Mutating a minibinder against a thioesterase superfamily protein

The target is a thioesterase superfamily protein from Eubacteriales.

Target sequence: MISKTKLIVRYQETDQMGIVHHSVYPIWFECGRTDFIKKAGLSYSQMEKEGVKLPLRSLRCNYYHPSYFEDEIVIKTGISYLTPTRIVFSYEVYRKGFLKPIVTGETEHVWVNKDLKPVNMKKYRPELYNLISAIFNEEGCV

Starting binder: DYPYRYHMEFRLSDRQFYAFLAAYRLIDDYRRSGGSDRRILGRALAAIAYFFYQFFEENDRRNNDDNRRAAARYLLYQLLR

Co-folded model of the target and the binder:
Amino acid sequence: MISKTKLIVRYQETDQMGIVHHSVYPIWFECGRTDFIKKAGLSYSQMEKEGVKLPLRSLRCNYYHPSYFEDEIVIKTGISYLTPTRIVFSYEVYRKGFLKPIVTGETEHVWVNKDLKPVNMKKYRPELYNLISAIFNEEGCV
Amino acid sequence: DYPYRYHMEFRLSDRQFYAFLAAYRLIDDYRRSGGSDRRILGRALAAIAYFFYQFFEENDRRNNDDNRRAAARYLLYQLLR
Repeated sequence: MISKTKLIVRYQETDQMGIVHHSVYPIWFECGRTDFIKKAGLSYSQMEKEGVKLPLRSLRCNYYHPSYFEDEIVIKTGISYLTPTRIVFSYEVYRKGFLKPIVTGETEHVWVNKDLKPVNMKKYRPELYNLISAIFNEEGCV
Repeated sequence: DYPYRYHMEFRLSDRQFYAFLAAYRLIDDYRRSGGSDRRILGRALAAIAYFFYQFFEENDRRNNDDNRRAAARYLLYQLLR
């Protein structure tokens, strides 16, 4: 599954040169990840009500081309790696009119309970993990 | 093309990750107190300071100072949102 999230660059996201600051793109990744989870039939709020949180362990962000105020942006988000203890999302950021992504990246998260203790999701929330596993393995979906 | 062909990355060590989670927990505790418990606030601020001390001390050399500041801004955003 790959989700597409659209946004338009806001003034506050640009620096004095009119260019989107590189620190903004991880926030756009979060927008894409939140939208991905929602389109998968979940939400961060629902997951937190079930006692599941996804604190960030690592981030990679690769910058190829700038974007500017009022640019139309598409963020493509997918799961690139999934285990009972970790999930990795991948991101491609597209500027309207470009065929290649202007920014790419990955975020690694650890499955934790409400007390922020790492968990094995097959044991802790097997139905939720099976749903996410099916999304990751598309052809393995029941 | 070439001027923006760089990257920012970080991966929290086990020590950094558990310091991050400790700060996150204390911020949650403070919010659950209604934002008025000065003892919890003090612990949360100390935990935040400790995490960022660990993050900057042990961060790898692949990032320049601007990238470290951007990563720190994002991590602070994660804690406070």

Every structure and binding outcome described here was computed, not measured.

The first design put tryptophan in place of Tyr4, methionine in place of Leu12, glutamate in place of Tyr18 and lysine in place of Arg81. Computed binding was flat against the start. Trp4 gave up the tyrosine's contacts around target Tyr63 to Pro66, but Met12 kept the backbone hydrogen bonds to target Arg57, and Lys81 still paired with target Glu30.

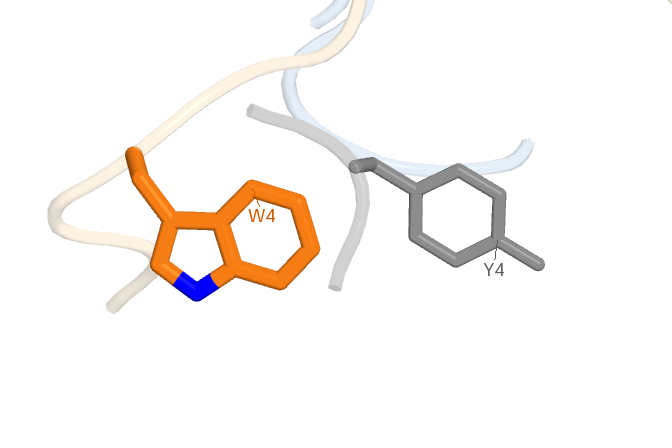
Tryptophan (orange) in place of Tyr4 (gray), with the old binder laid onto the new pose and no target residue (blue in close-ups) near enough to draw. Dashes in these pictures mark polar contacts in a single prediction; the text goes by what most predictions agree on, which may be fewer bonds.

Leucine in place of Asp1, glutamine in place of Glu9, tryptophan in place of Phe17 and histidine in place of Gln78 together matched the start in predicted binding. Gln9 traded a salt bridge with target Arg60 for a hydrogen bond. Trp17 left target Pro55 but reached Val112 and Pro118, suggesting room for a larger ring.

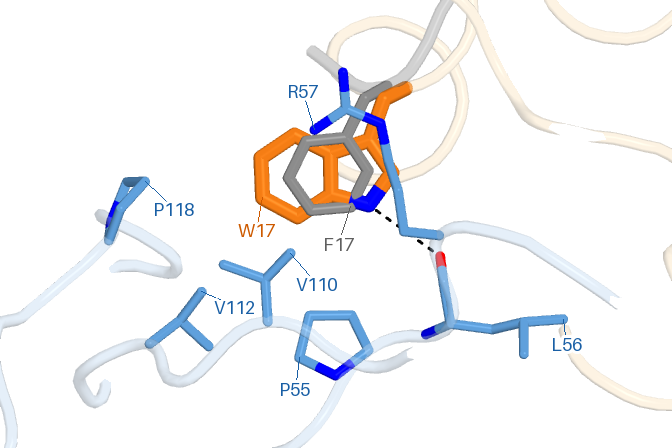
Tryptophan in place of Phe17, with target Pro55, Leu56, Arg57, Val110, Val112 and Pro118.

The predicted effect of phenylalanine in place of Met8, glutamate in place of Leu12 and tryptophan in place of Phe17 was severely detrimental. The binder could not be placed reliably. Trp17 had just been tolerated, so suspicion fell on the other two, particularly a charge where leucine had lain against target Arg57.

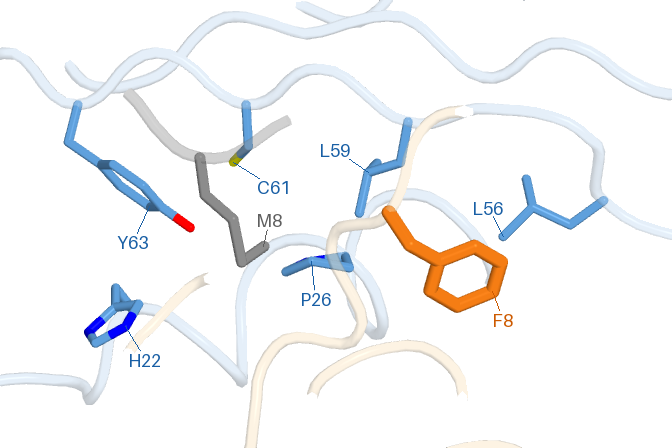
Phenylalanine in place of Met8, laid onto the earlier pose, with target Leu59, Cys61, Tyr63 and neighbors.

With lysine in place of Arg25, binding was expected to increase, and this became the best design so far. The arginine had only grazed target Asp115 and Leu116, whereas the lysine settled against Asp115, and binder Tyr24 gained contact with target Pro55. The slimmer cation may have fitted better beside the aspartate, although no salt bridge appeared.

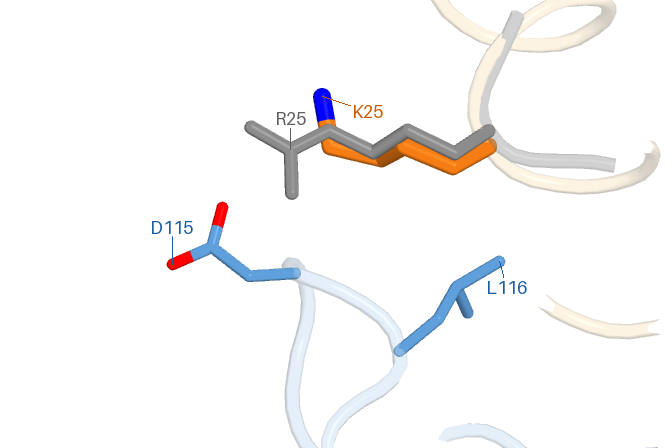
Lysine in place of Arg25, with target Asp115 and Leu116.

The design with isoleucine in place of Leu12, leucine in place of Phe17, asparagine in place of Tyr24 and phenylalanine in place of Tyr74 was predicted to bind far worse. Ile12 and Phe74 preserved their contacts. Leu17, however, lost the packing on target Pro55, Arg57 and Val110, and Asn24 withdrew from target Pro55 and Leu116. Removing two rings from this largely nonpolar patch was the likeliest cause.

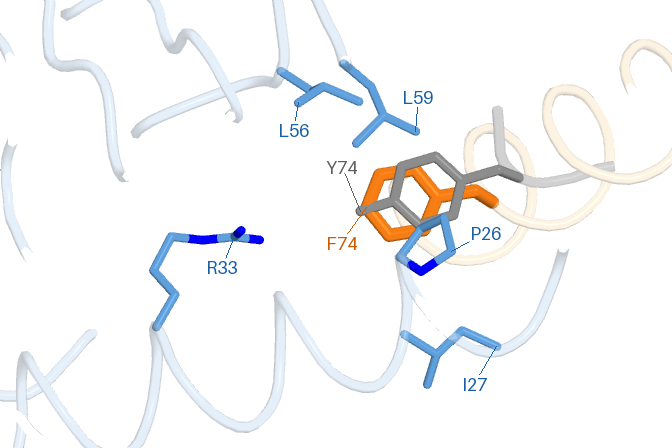
Phenylalanine in place of Tyr74, with target Pro26, Ile27, Arg33, Leu56 and Leu59.

Glutamine in place of Tyr2, methionine in place of Tyr6 and arginine in place of Gly35 left modelled engagement essentially unchanged. Gln2 loosened the contact with target Tyr64 and His65, and Arg35 made none. Met6 reproduced the tyrosine's packing on target His22 and Tyr63, along with the backbone hydrogen bond to the latter.

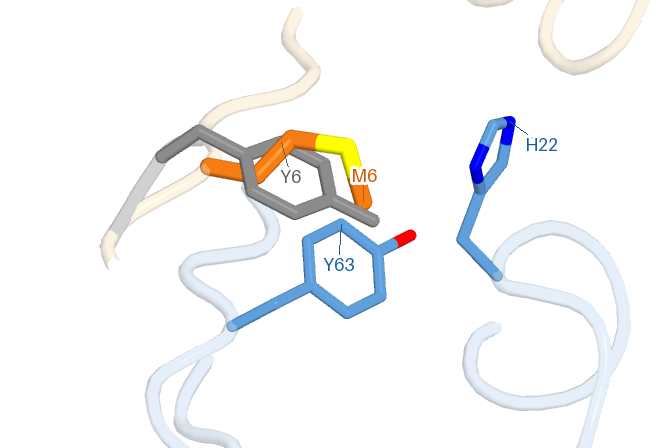
Methionine in place of Tyr6, with target His22 and Tyr63.

Serine in place of Pro3 also came out flat for computed binding. Neither residue held a steady contact with the target.

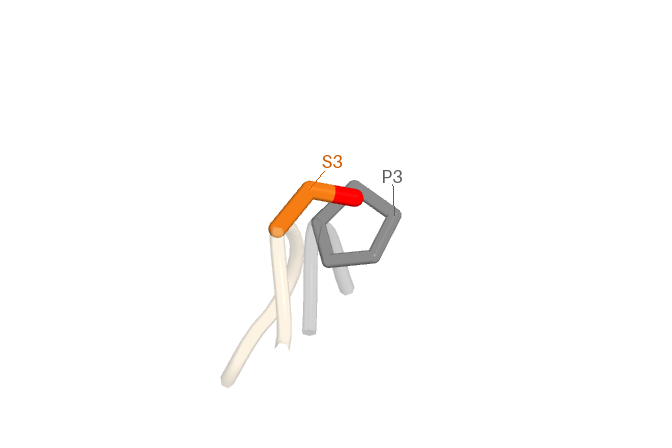
Serine in place of Pro3, with no target residue near enough to draw.

A design with glutamine in place of Tyr2, glutamate in place of Asp66, valine in place of Ala70 and arginine in place of Tyr77 outperformed the best design so far in the prediction, and all four mutations were carried forward. Val70 reached target His22 and Ser23, which the small alanine had not steadily touched. Arg77 kept the packing on target Ile27 and replaced a hydrogen bond to Glu30 with a salt bridge. Both changes plausibly helped, though neither was tested alone.

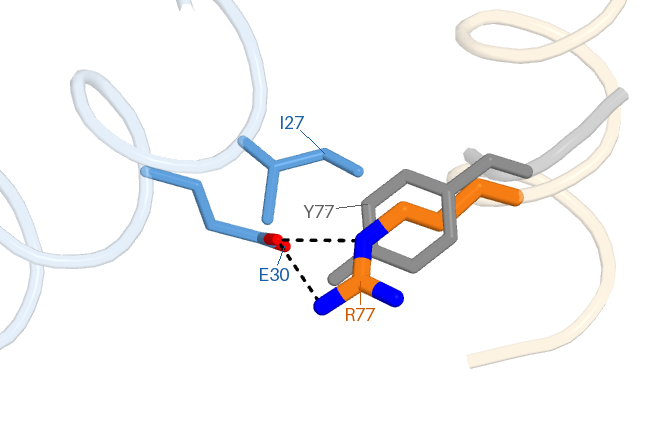
Arginine in place of Tyr77, with target Ile27 and Glu30.

The modelled effect of arginine in place of Gln2, glutamine in place of Tyr6 and arginine in place of Tyr24 was neutral. Arg2 made no steady contact. Gln6 stopped packing on target Tyr63 but kept its backbone hydrogen bond. Arg24 still lay against target Leu116, so length may count for more than aromaticity at that position.

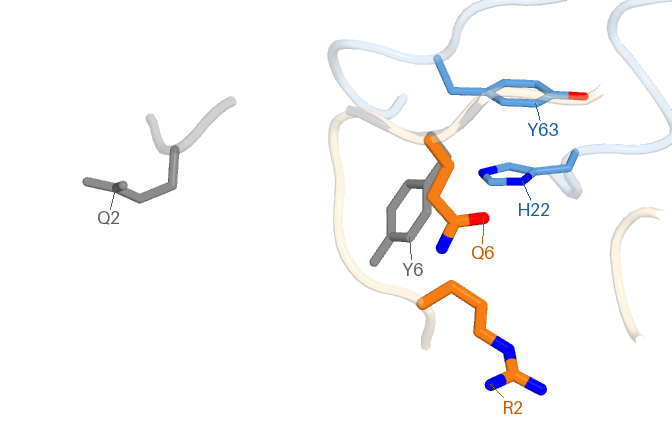
Glutamine in place of Tyr6 and arginine in place of Gln2, with target His22 and Tyr63.

With glutamine in place of both Met8 and Glu9, and tyrosine in place of Phe10, binding was expected to fall sharply. No dependable pose emerged. Met8 and Phe10 had both rested on target Leu59, and Phe10 on Leu56 too. Since Gln9 had been tolerated earlier, polar groups facing these leucines seemed the more probable trouble.

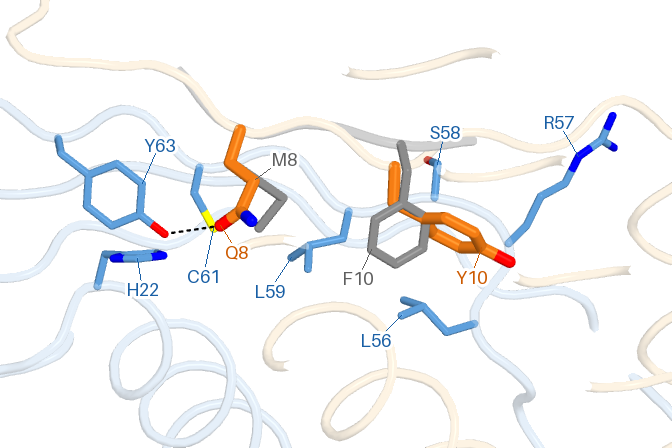
Glutamine in place of Met8 and tyrosine in place of Phe10, with target Leu56, Leu59, Cys61 and neighbors.

The design with leucine in place of Arg5, phenylalanine in place of His7 and leucine in place of Phe10 was predicted to bind about the same. Leu5 let go of target Tyr64, and Phe7 exchanged contact with target Asn62 for packing on Arg60. Leu10 lost target Leu56 but kept its packing and backbone bond with Leu59, so a smaller hydrophobe apparently sufficed.

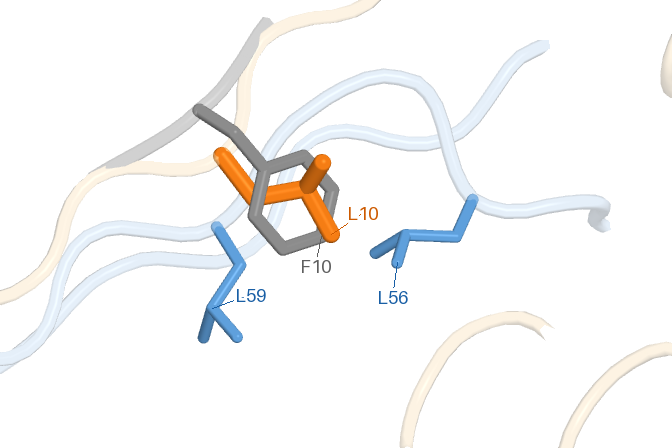
Leucine in place of Phe10, with target Leu56 and Leu59.

Leucine in place of Met8, on its own, made no real change to predicted engagement. Like the methionine, it packed on target Leu59 and paired through its backbone with Cys61.

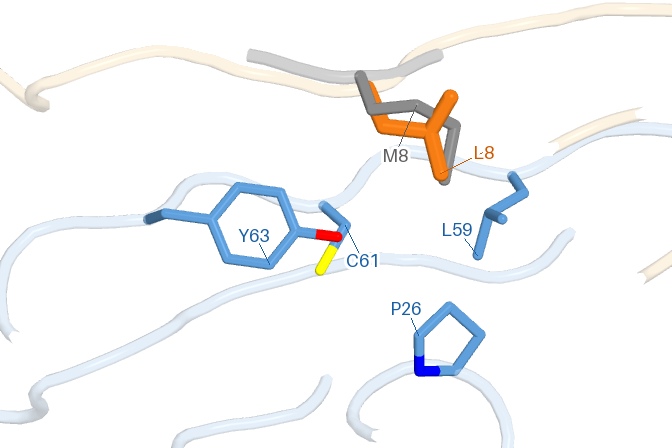
Leucine in place of Met8, with target Pro26, Leu59, Cys61 and Tyr63.

Phenylalanine in place of Pro3, with valine in place of both Leu12 and Leu21, was strongly negative for computed binding, and the pose became uncertain. The original residues had touched target His65, Arg57, and Pro55 with Leu116, respectively. The shorter, beta-branched valines may have underfilled their sites, but there were no reliable new contacts to confirm it.

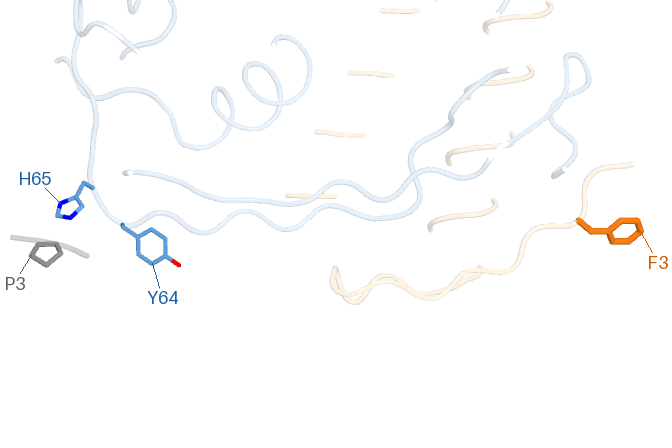
Phenylalanine in place of Pro3, laid onto the earlier pose, with target Tyr64 and His65.

Proline in place of Arg5, glutamate in place of His7 and leucine in place of Met8 together beat the best design so far in predicted binding, and all three were kept. The contacts did not readily explain this. Pro5 touched target Tyr64 as the arginine had, and Glu7 lost the hydrogen bond to target Asn62. Leu8 had been neutral alone, so perhaps proline stiffened the loop, or glutamate suited the positive charge of nearby target Arg60.

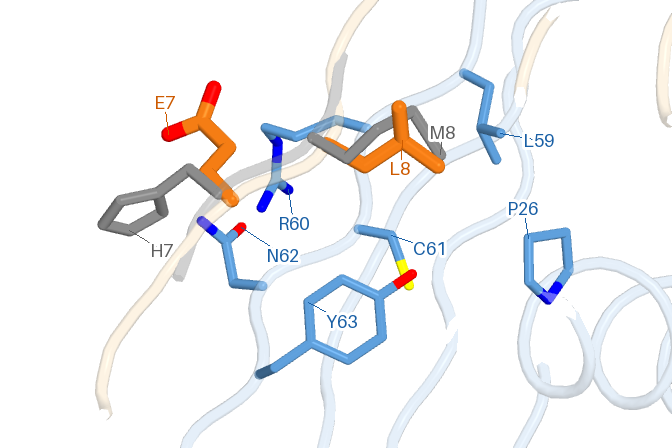
Leucine in place of Met8 and glutamate in place of His7, with target Pro26 and Leu59 through Tyr63.

The predicted effect of histidine in place of Arg81 was neutral. The arginine by now only brushed target Glu30 and Tyr44, so little was lost when the histidine made no steady contact.

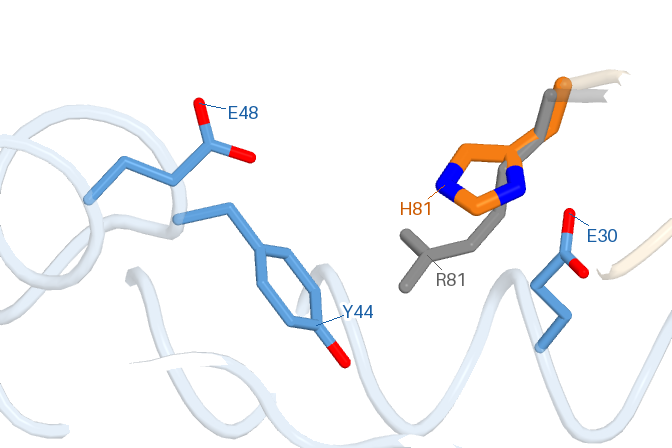
Histidine in place of Arg81, with target Glu30, Tyr44 and Glu48.

With methionine in place of Tyr6 as the sole mutation, binding was expected to stay level. The contacts with target His22 and Tyr63 again survived without the ring.

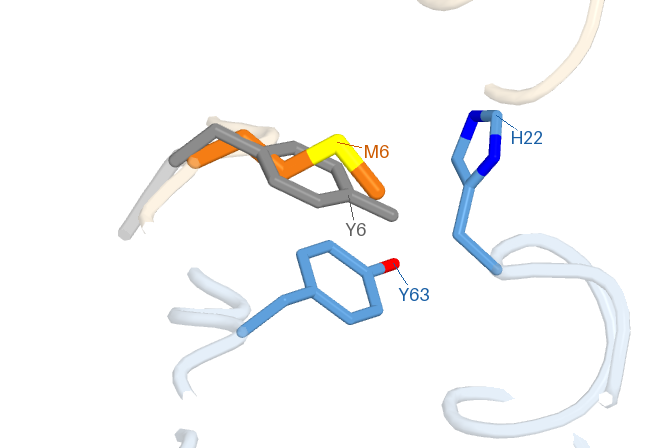
Methionine in place of Tyr6, with target His22 and Tyr63.

The design with glutamine in place of Arg38 was predicted to bind about as well as the best design so far. Neither side chain, on the binder's second helix, engaged the target.

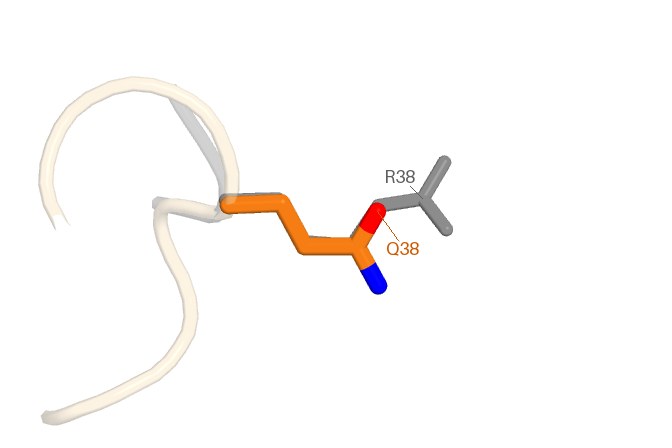
Glutamine in place of Arg38, with no target residue near enough to draw.

Phenylalanine in place of both Pro5 and Tyr6, glutamine in place of Glu9 and asparagine in place of Phe10 brought a large loss in modelled engagement and no trustworthy pose. Asn10 was the natural suspect, putting a small polar group where the ring had covered target Leu56 and Leu59, though it was not isolated.

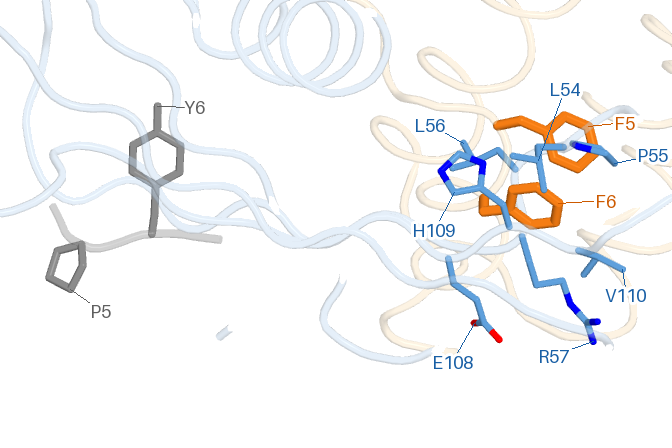
Phenylalanine in place of Tyr6 and Pro5, laid onto the earlier pose, with target Leu54 through Arg57 and Glu108 through Val110.

Serine in place of Gln2, phenylalanine in place of Leu8, serine in place of Asn67 and phenylalanine in place of Arg77 were together negative for computed binding. Phe8 was accommodated against target Leu59 and Cys61, so it need not have caused the earlier lost pose. Ser67 dropped the hydrogen bond to target His22, and Phe77 gave up the salt bridge to target Glu30. These polar losses probably outweighed the added packing.

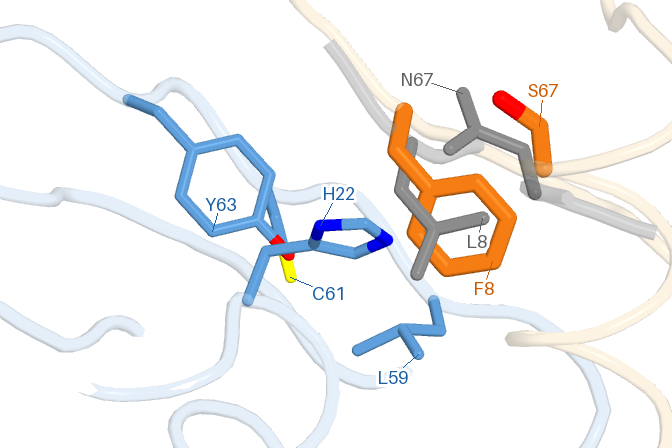
Phenylalanine in place of Leu8 and serine in place of Asn67, with target His22, Leu59, Cys61 and Tyr63.

The best design overall carried Gln2, Pro5, Glu7, Leu8, Lys25, Glu66, Val70 and Arg77. It was predicted to bind far better than the start, with a confidently modelled interface.

Final binder: DQPYPYELEFRLSDRQFYAFLAAYKLIDDYRRSGGSDRRILGRALAAIAYFFYQFFEENDRRNNDENRRVAARYLLRQLLR

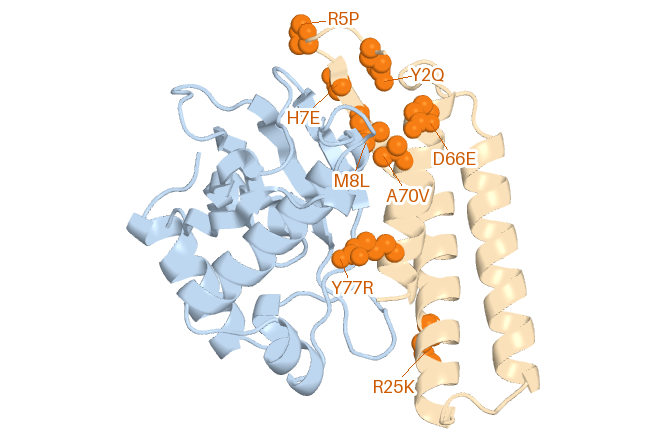
The final complex, with the target pale blue, the binder pale orange and the side chains that differ from the start as orange spheres.

The predictions favored a binder that pairs its backbone, at positions 6, 8, 10 and 12, with the target strand from Arg57 to Tyr63. Position 6 accepted varied side chains, while 8 and 10 did best with hydrophobes, leucine at 8 and phenylalanine or leucine at 10. Position 12 suited leucine or methionine. Beside the strand, binder Arg11, Asp14 and Asp28 formed salt bridges with target Glu108, Arg57 and Lys53, respectively, though none was mutated.

On the binder's first helix, the predictions favored an aromatic at 17, leucine at 21, a long side chain at 24 and lysine at 25, covering target Pro55, Val110, Asp115 and Leu116. On its third helix they favored Asn67 and Val70 against target His22 and Ser23, an aromatic at 74 over target Pro26, Leu56 and Leu59, and arginine at 77 opposite target Glu30. The changes to avoid, all inferred from combined mutations, were polar residues at 8 or 10, charge or beta-branching at 12, smaller side chains at 17, 21 or 24, and losing the polar contacts of 67 and 77.